Interviewer: The target is a histidine kinase from Actinomycetes: MLEARAAIRGLRPPVLDDLGLAGGLASLARSIPQIDLEVELDDTRLPEHIELALYRIAQECLQNVVKHANAKTARLCFSVDGGTARLEIADDGIGFNTSEQPLGGDEMGGYGLLSMAERAELVGGQLHIRSRAGSGTTVTATIPLTTR

The starting minibinder is: SAFLKPGGVAVFTPEVVAALRDVRRITEEAAEEVARRGGDLYELVYRRVAERLSPEHRAMFDEMPRNFKLNFIREVREAVLQ

Designer: All structures and outcomes here come from comparing computed predictions, not from measurement.

Interviewer: Is the binder mutation L20->M a gain or a loss for binding?

Designer: A predicted gain. In the binder's first helix, leucine touches target L114, while methionine also reaches target G110. The longer, flexible chain probably fills space beside that glycine. This mutant becomes the parent sequence.

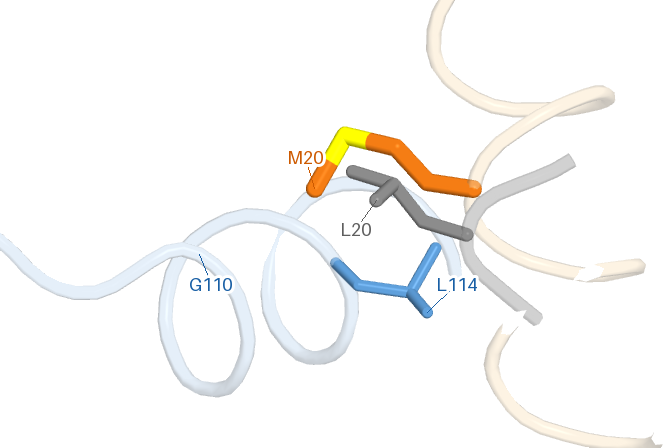
L20->M beside target G110 and L114, with the old side chain gray, the new one orange and target residues blue. Throughout, dashed lines are the polar contacts of just the one model drawn; the text counts only contacts that most of the models share.

Interviewer: Is A10->T/F12->W/R66->H predicted to be the better binder?

Designer: No, predicted far worse. The binder's strand changes backbone partners: position 10 moves from target S131 to I129, and position 12 from target I129 to L127. Binder position 66 loses its bond to target E100. The bulky tryptophan may push the strand out of register, though no mutation is isolated.

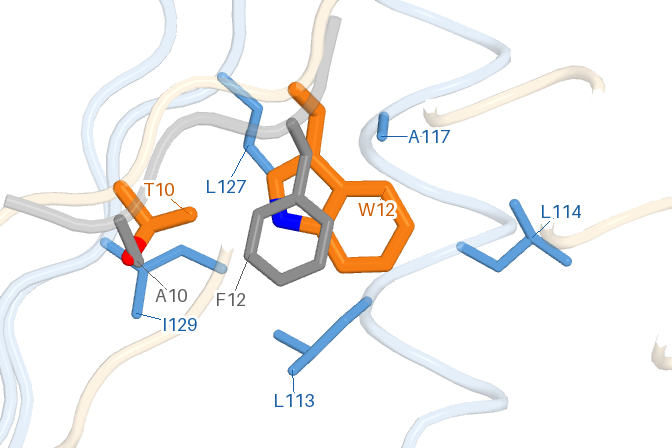
F12->W and A10->T near target L113, L127 and I129, with the old binder overlaid on the new pose.

Interviewer: Hypothetically, would P14->N/R21->Q/R66->E make binding worse or better?

Designer: Much worse, by prediction, with no reliable placement of the binder. In the parent sequence, R21 forms salt bridges with target E118 and E121, which neutral glutamine cannot do. The other two mutations may also contribute.

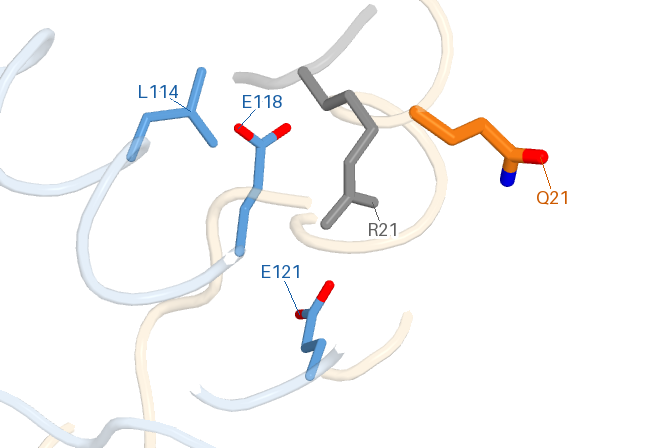
R21->Q on the parent's pose, near target L114, E118 and E121.

Interviewer: In your view, is V11->E a gain or a loss?

Designer: A large predicted loss. This strand position still touches target H128 and adds a salt bridge to target R130, while binder F3 leaves target F96. Those contacts hardly explain so large a drop, but a new salt bridge evidently guarantees nothing.

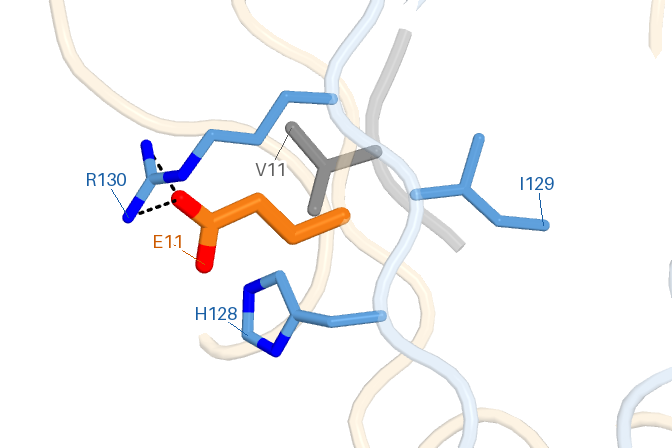
V11->E beside target H128, I129 and R130.

Interviewer: Is P14->K expected to bind better?

Designer: No, far worse, and its position on the target is uncertain. Binder P14 rests against target Q126 at the start of the first helix, where proline's rigidity may help hold the shape.

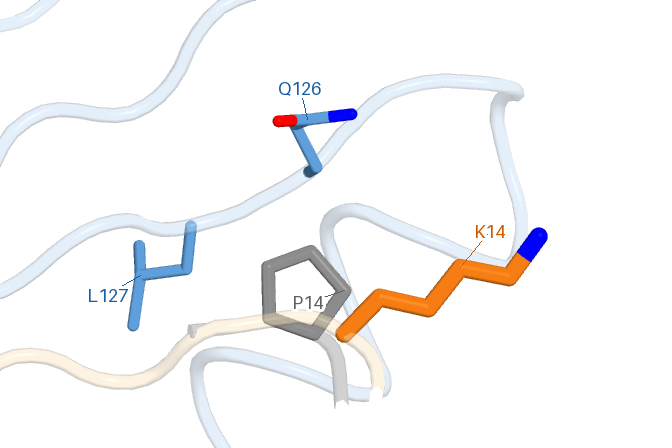
P14->K on the parent's pose, near target Q126 and L127.

Interviewer: Would V9->F/E75->N weaken binding or strengthen it?

Designer: Weaken it, as modelled. E75, in the binder's fourth helix, hydrogen-bonds to the backbone of target G110 and Y111; the shorter asparagine merely touches Y111. Binder F9 adds contact with target R130, and the binder shifts. The lost bonds are a plausible cause, though I cannot separate the two mutations.

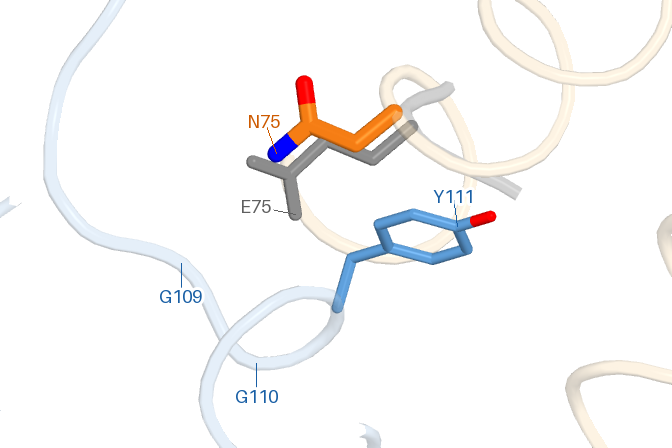
E75->N beside target G109, G110 and Y111.

Interviewer: Does F12->L/V17->W come out as a gain or a loss?

Designer: A computed gain. Binder V17 touches only target A117, whereas tryptophan spans L113, L114, A117, L127 and I129 and hydrogen-bonds to the L127 backbone. Binder L12 gives up packing against target L113 and I129 but keeps its backbone bond. Tryptophan plausibly fills this hydrophobic patch better, but the credit belongs to the pair, and both enter the parent sequence.

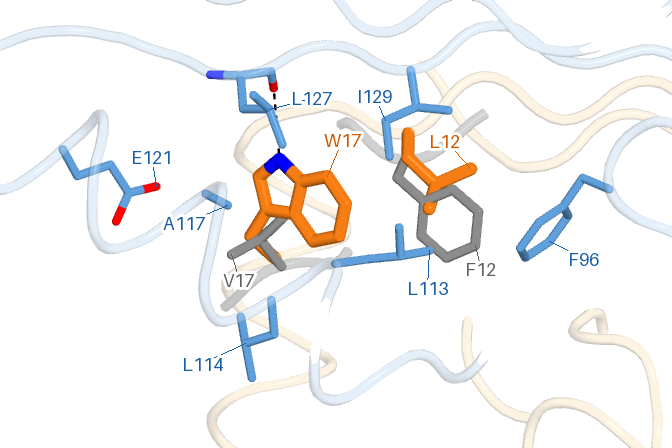
F12->L and V17->W among target F96, L113, L114, A117, L127 and I129.

Interviewer: Is the M20->L mutant predicted to be the better binder here?

Designer: No, predicted worse. Leucine keeps target L114 but loses target G110, which suggests that methionine's reach still matters with binder W17 nearby.

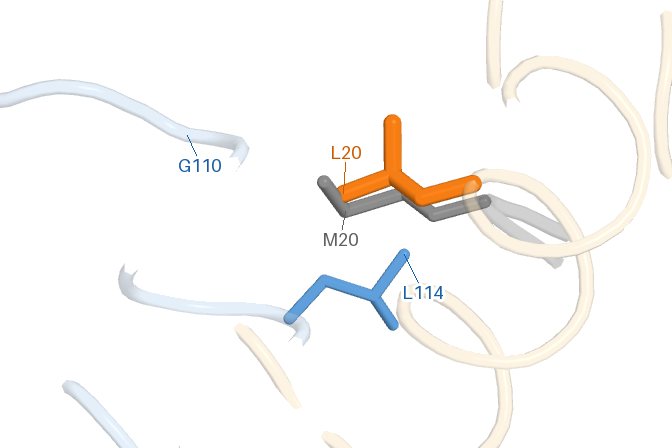
M20->L beside target G110 and L114.

Interviewer: Hypothetically, would V9->E make this binder worse or better?

Designer: Far worse in the prediction, with no dependable bound arrangement. Binder V9 sits in a loop against target R132. Glutamate would seem to suit an arginine neighbour, so the contacts don't explain this result.

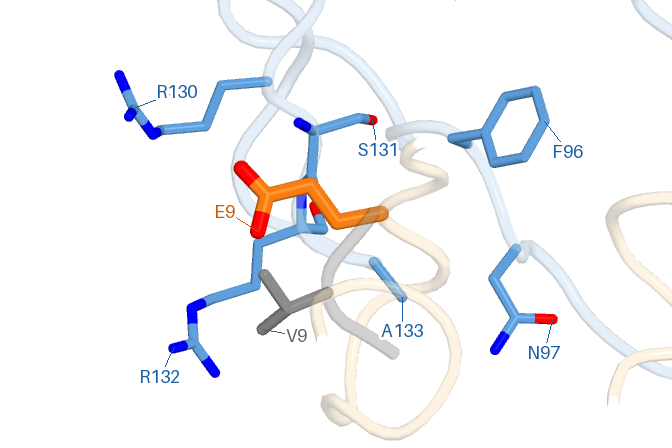
V9->E on the parent's pose, near target R130, S131 and R132.

Interviewer: Is A79->Y a gain or a loss for binding?

Designer: A large predicted loss, leaving the binding mode unresolved. A79, in the binder's fourth helix, lies against target Y111, where there may be no room for another ring.

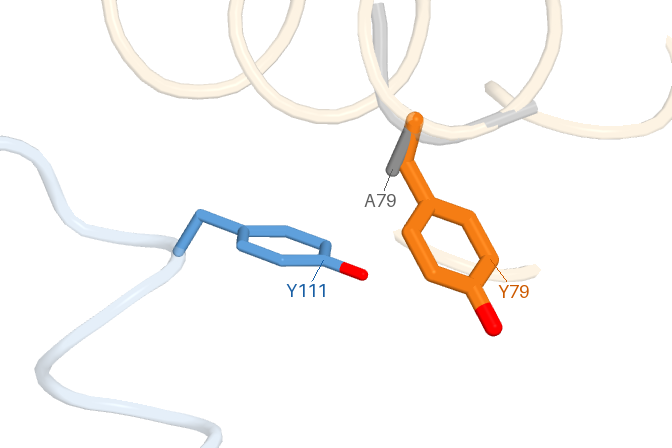
A79->Y on the parent's pose, near target Y111.

Interviewer: Is L4->V/G8->K/E75->V predicted to bind better?

Designer: No, much worse, with no convincing placement. Valine cannot make the bonds from binder E75 to the target backbone. Binder L4 and G8 have little contact with the target, but replacing glycine could strain their loop, so the cause remains open.

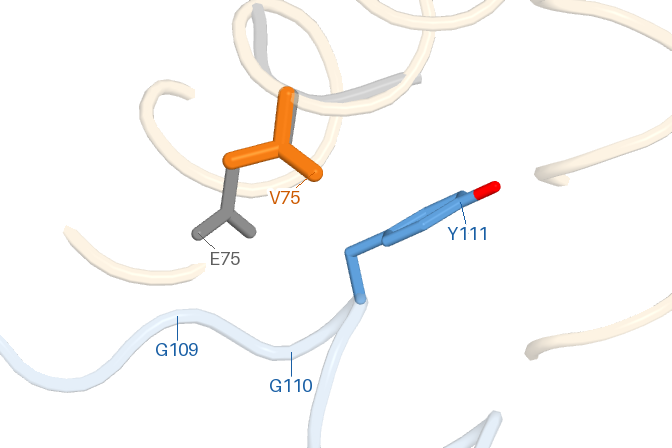
E75->V on the parent's pose, near target G109, G110 and Y111.

Interviewer: Would M20->I make binding worse or better?

Designer: Far worse, as computed, and the complex becomes uncertain. Isoleucine branches next to the backbone and may fit poorly where methionine meets target G110 and L114. Leucine, which branches farther out, falls between the two.

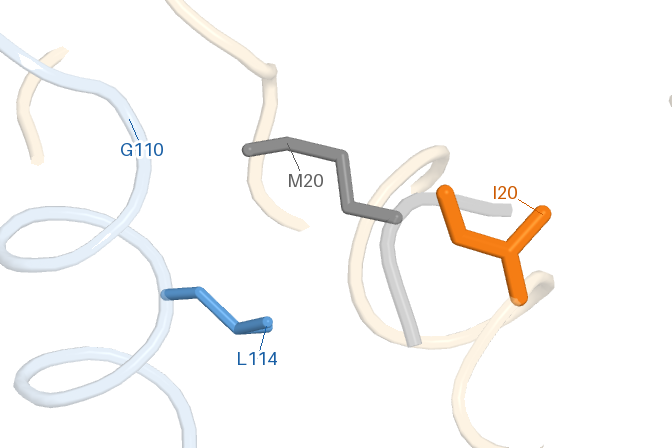
M20->I on the parent's pose, near target G110 and L114.

Interviewer: Do you read L12->I as a gain or a loss?

Designer: A modelled loss. Isoleucine keeps the contact with target F96 and the backbone bond to target I129, even adding packing there, but binder T13 loses target H128. The altered branching perhaps disturbs the end of the strand.

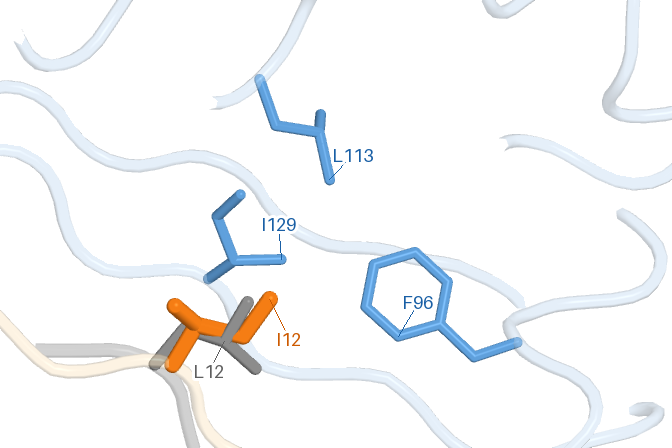
L12->I beside target F96, L113 and I129.

Interviewer: Is V9->E/L12->F/L70->D predicted to be the better binder?

Designer: Yes, predicted better, and all three join the parent sequence. Binder E9 forms a salt bridge with target R130, and binder F12 regains packing against target L113 and I129. Position 70, in the fourth helix, has no stable target contact either way. V9->E alone fares badly, so its effect appears to depend on the accompanying mutations.

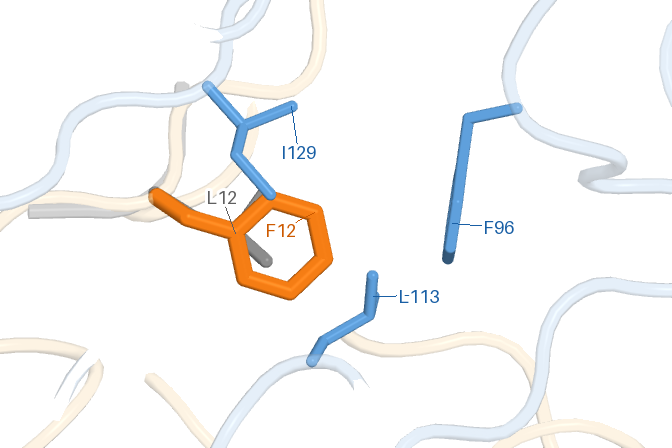
L12->F beside target F96, L113 and I129.

Interviewer: Hypothetically, would F3->Y/F72->V/E75->I bind worse or better?

Designer: Much worse, by prediction. Binder position 3 loses target F96, and shrinking binder F72 removes its packing against target G110, Y111 and L114. Binder I75 still touches Y111 but makes no hydrogen bonds to the target. Any of these losses could matter.

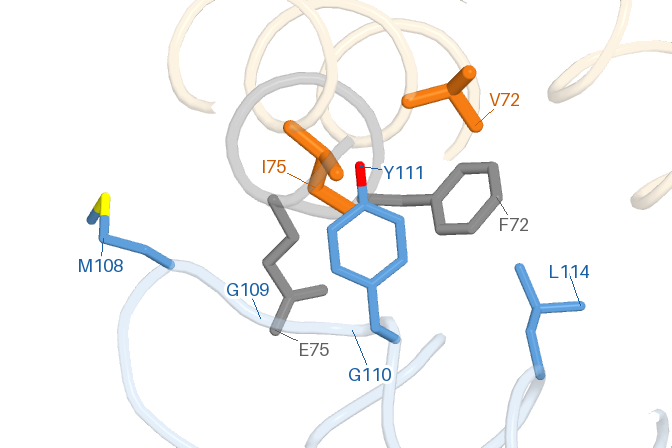
E75->I and F72->V beside target G109, G110, Y111 and L114.

Interviewer: Is N67->L a gain or a loss?

Designer: A predicted loss. N67, in the binder's fourth helix, hydrogen-bonds to the backbone of target S99, while leucine only grazes target E107. Binder E75 also loses its bond to target G110, so the polar asparagine may help seat this helix.

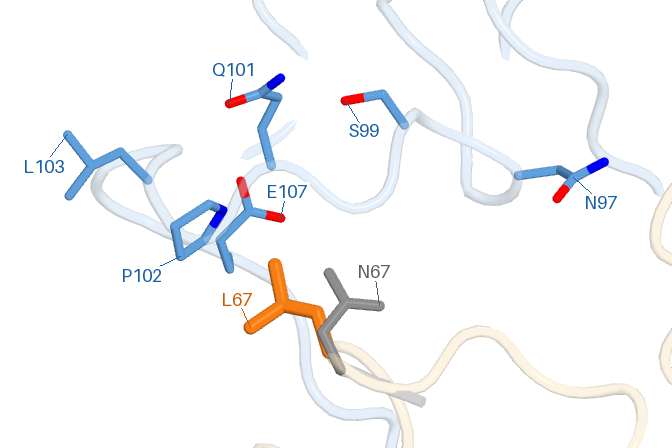
N67->L near target S99, Q101 and E107.

Interviewer: Is R21->F/R24->K/A79->E expected to bind better?

Designer: No, far worse, with no trustworthy placement. Binder R21 and R24 both lean on target L114 and pair with target E121 and E118, respectively. Phenylalanine removes one charge, lysine shortens the other's reach, and glutamate may crowd target Y111. Their separate effects are unknown.

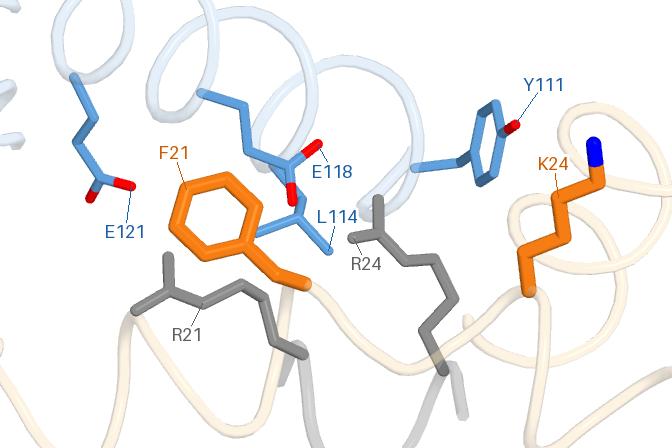
R21->F and R24->K on the parent's pose, near target L114, E118 and E121.

Interviewer: Which design comes out best overall?

Designer: The one carrying V9->E/V17->W/M20->L's reverse, L20->M, and L70->D, with F12 restored. It is predicted to bind far better than the start: SAFLKPGGEAVFTPEVWAAMRDVRRITEEAAEEVARRGGDLYELVYRRVAERLSPEHRAMFDEMPRNFKDNFIREVREAVLQ

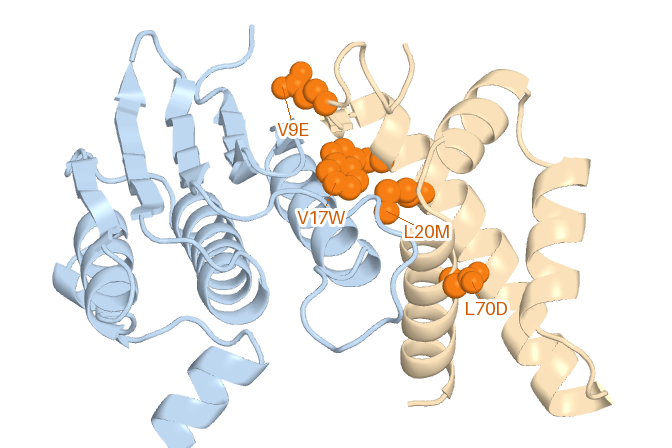
The final complex, with the target pale blue, the binder pale orange and side chains that differ from the start as orange spheres.

Interviewer: What does this target want from a binder?

Designer: The predictions favor a strand whose positions 10 and 12 bond to the backbone of target S131 and I129. They also favor aromatic binder residues F12, W17, F68 and F72, plus unbranched M20, covering the hydrophobic surface around target F96, G110, L113 and L114.

Around that core, they favor binder R21 and R24 facing the target's glutamates, and polar N67 and E75 bonding to its backbone, although among these only N67 is changed alone. Binder E9 is favored only together with F12 and D70.

They argue for keeping V11, proline at 14 and a small residue at 79 in the binder, and against branching at 20, shifting the strand's register, or trading hydrogen bonds to the target backbone for hydrophobic side chains.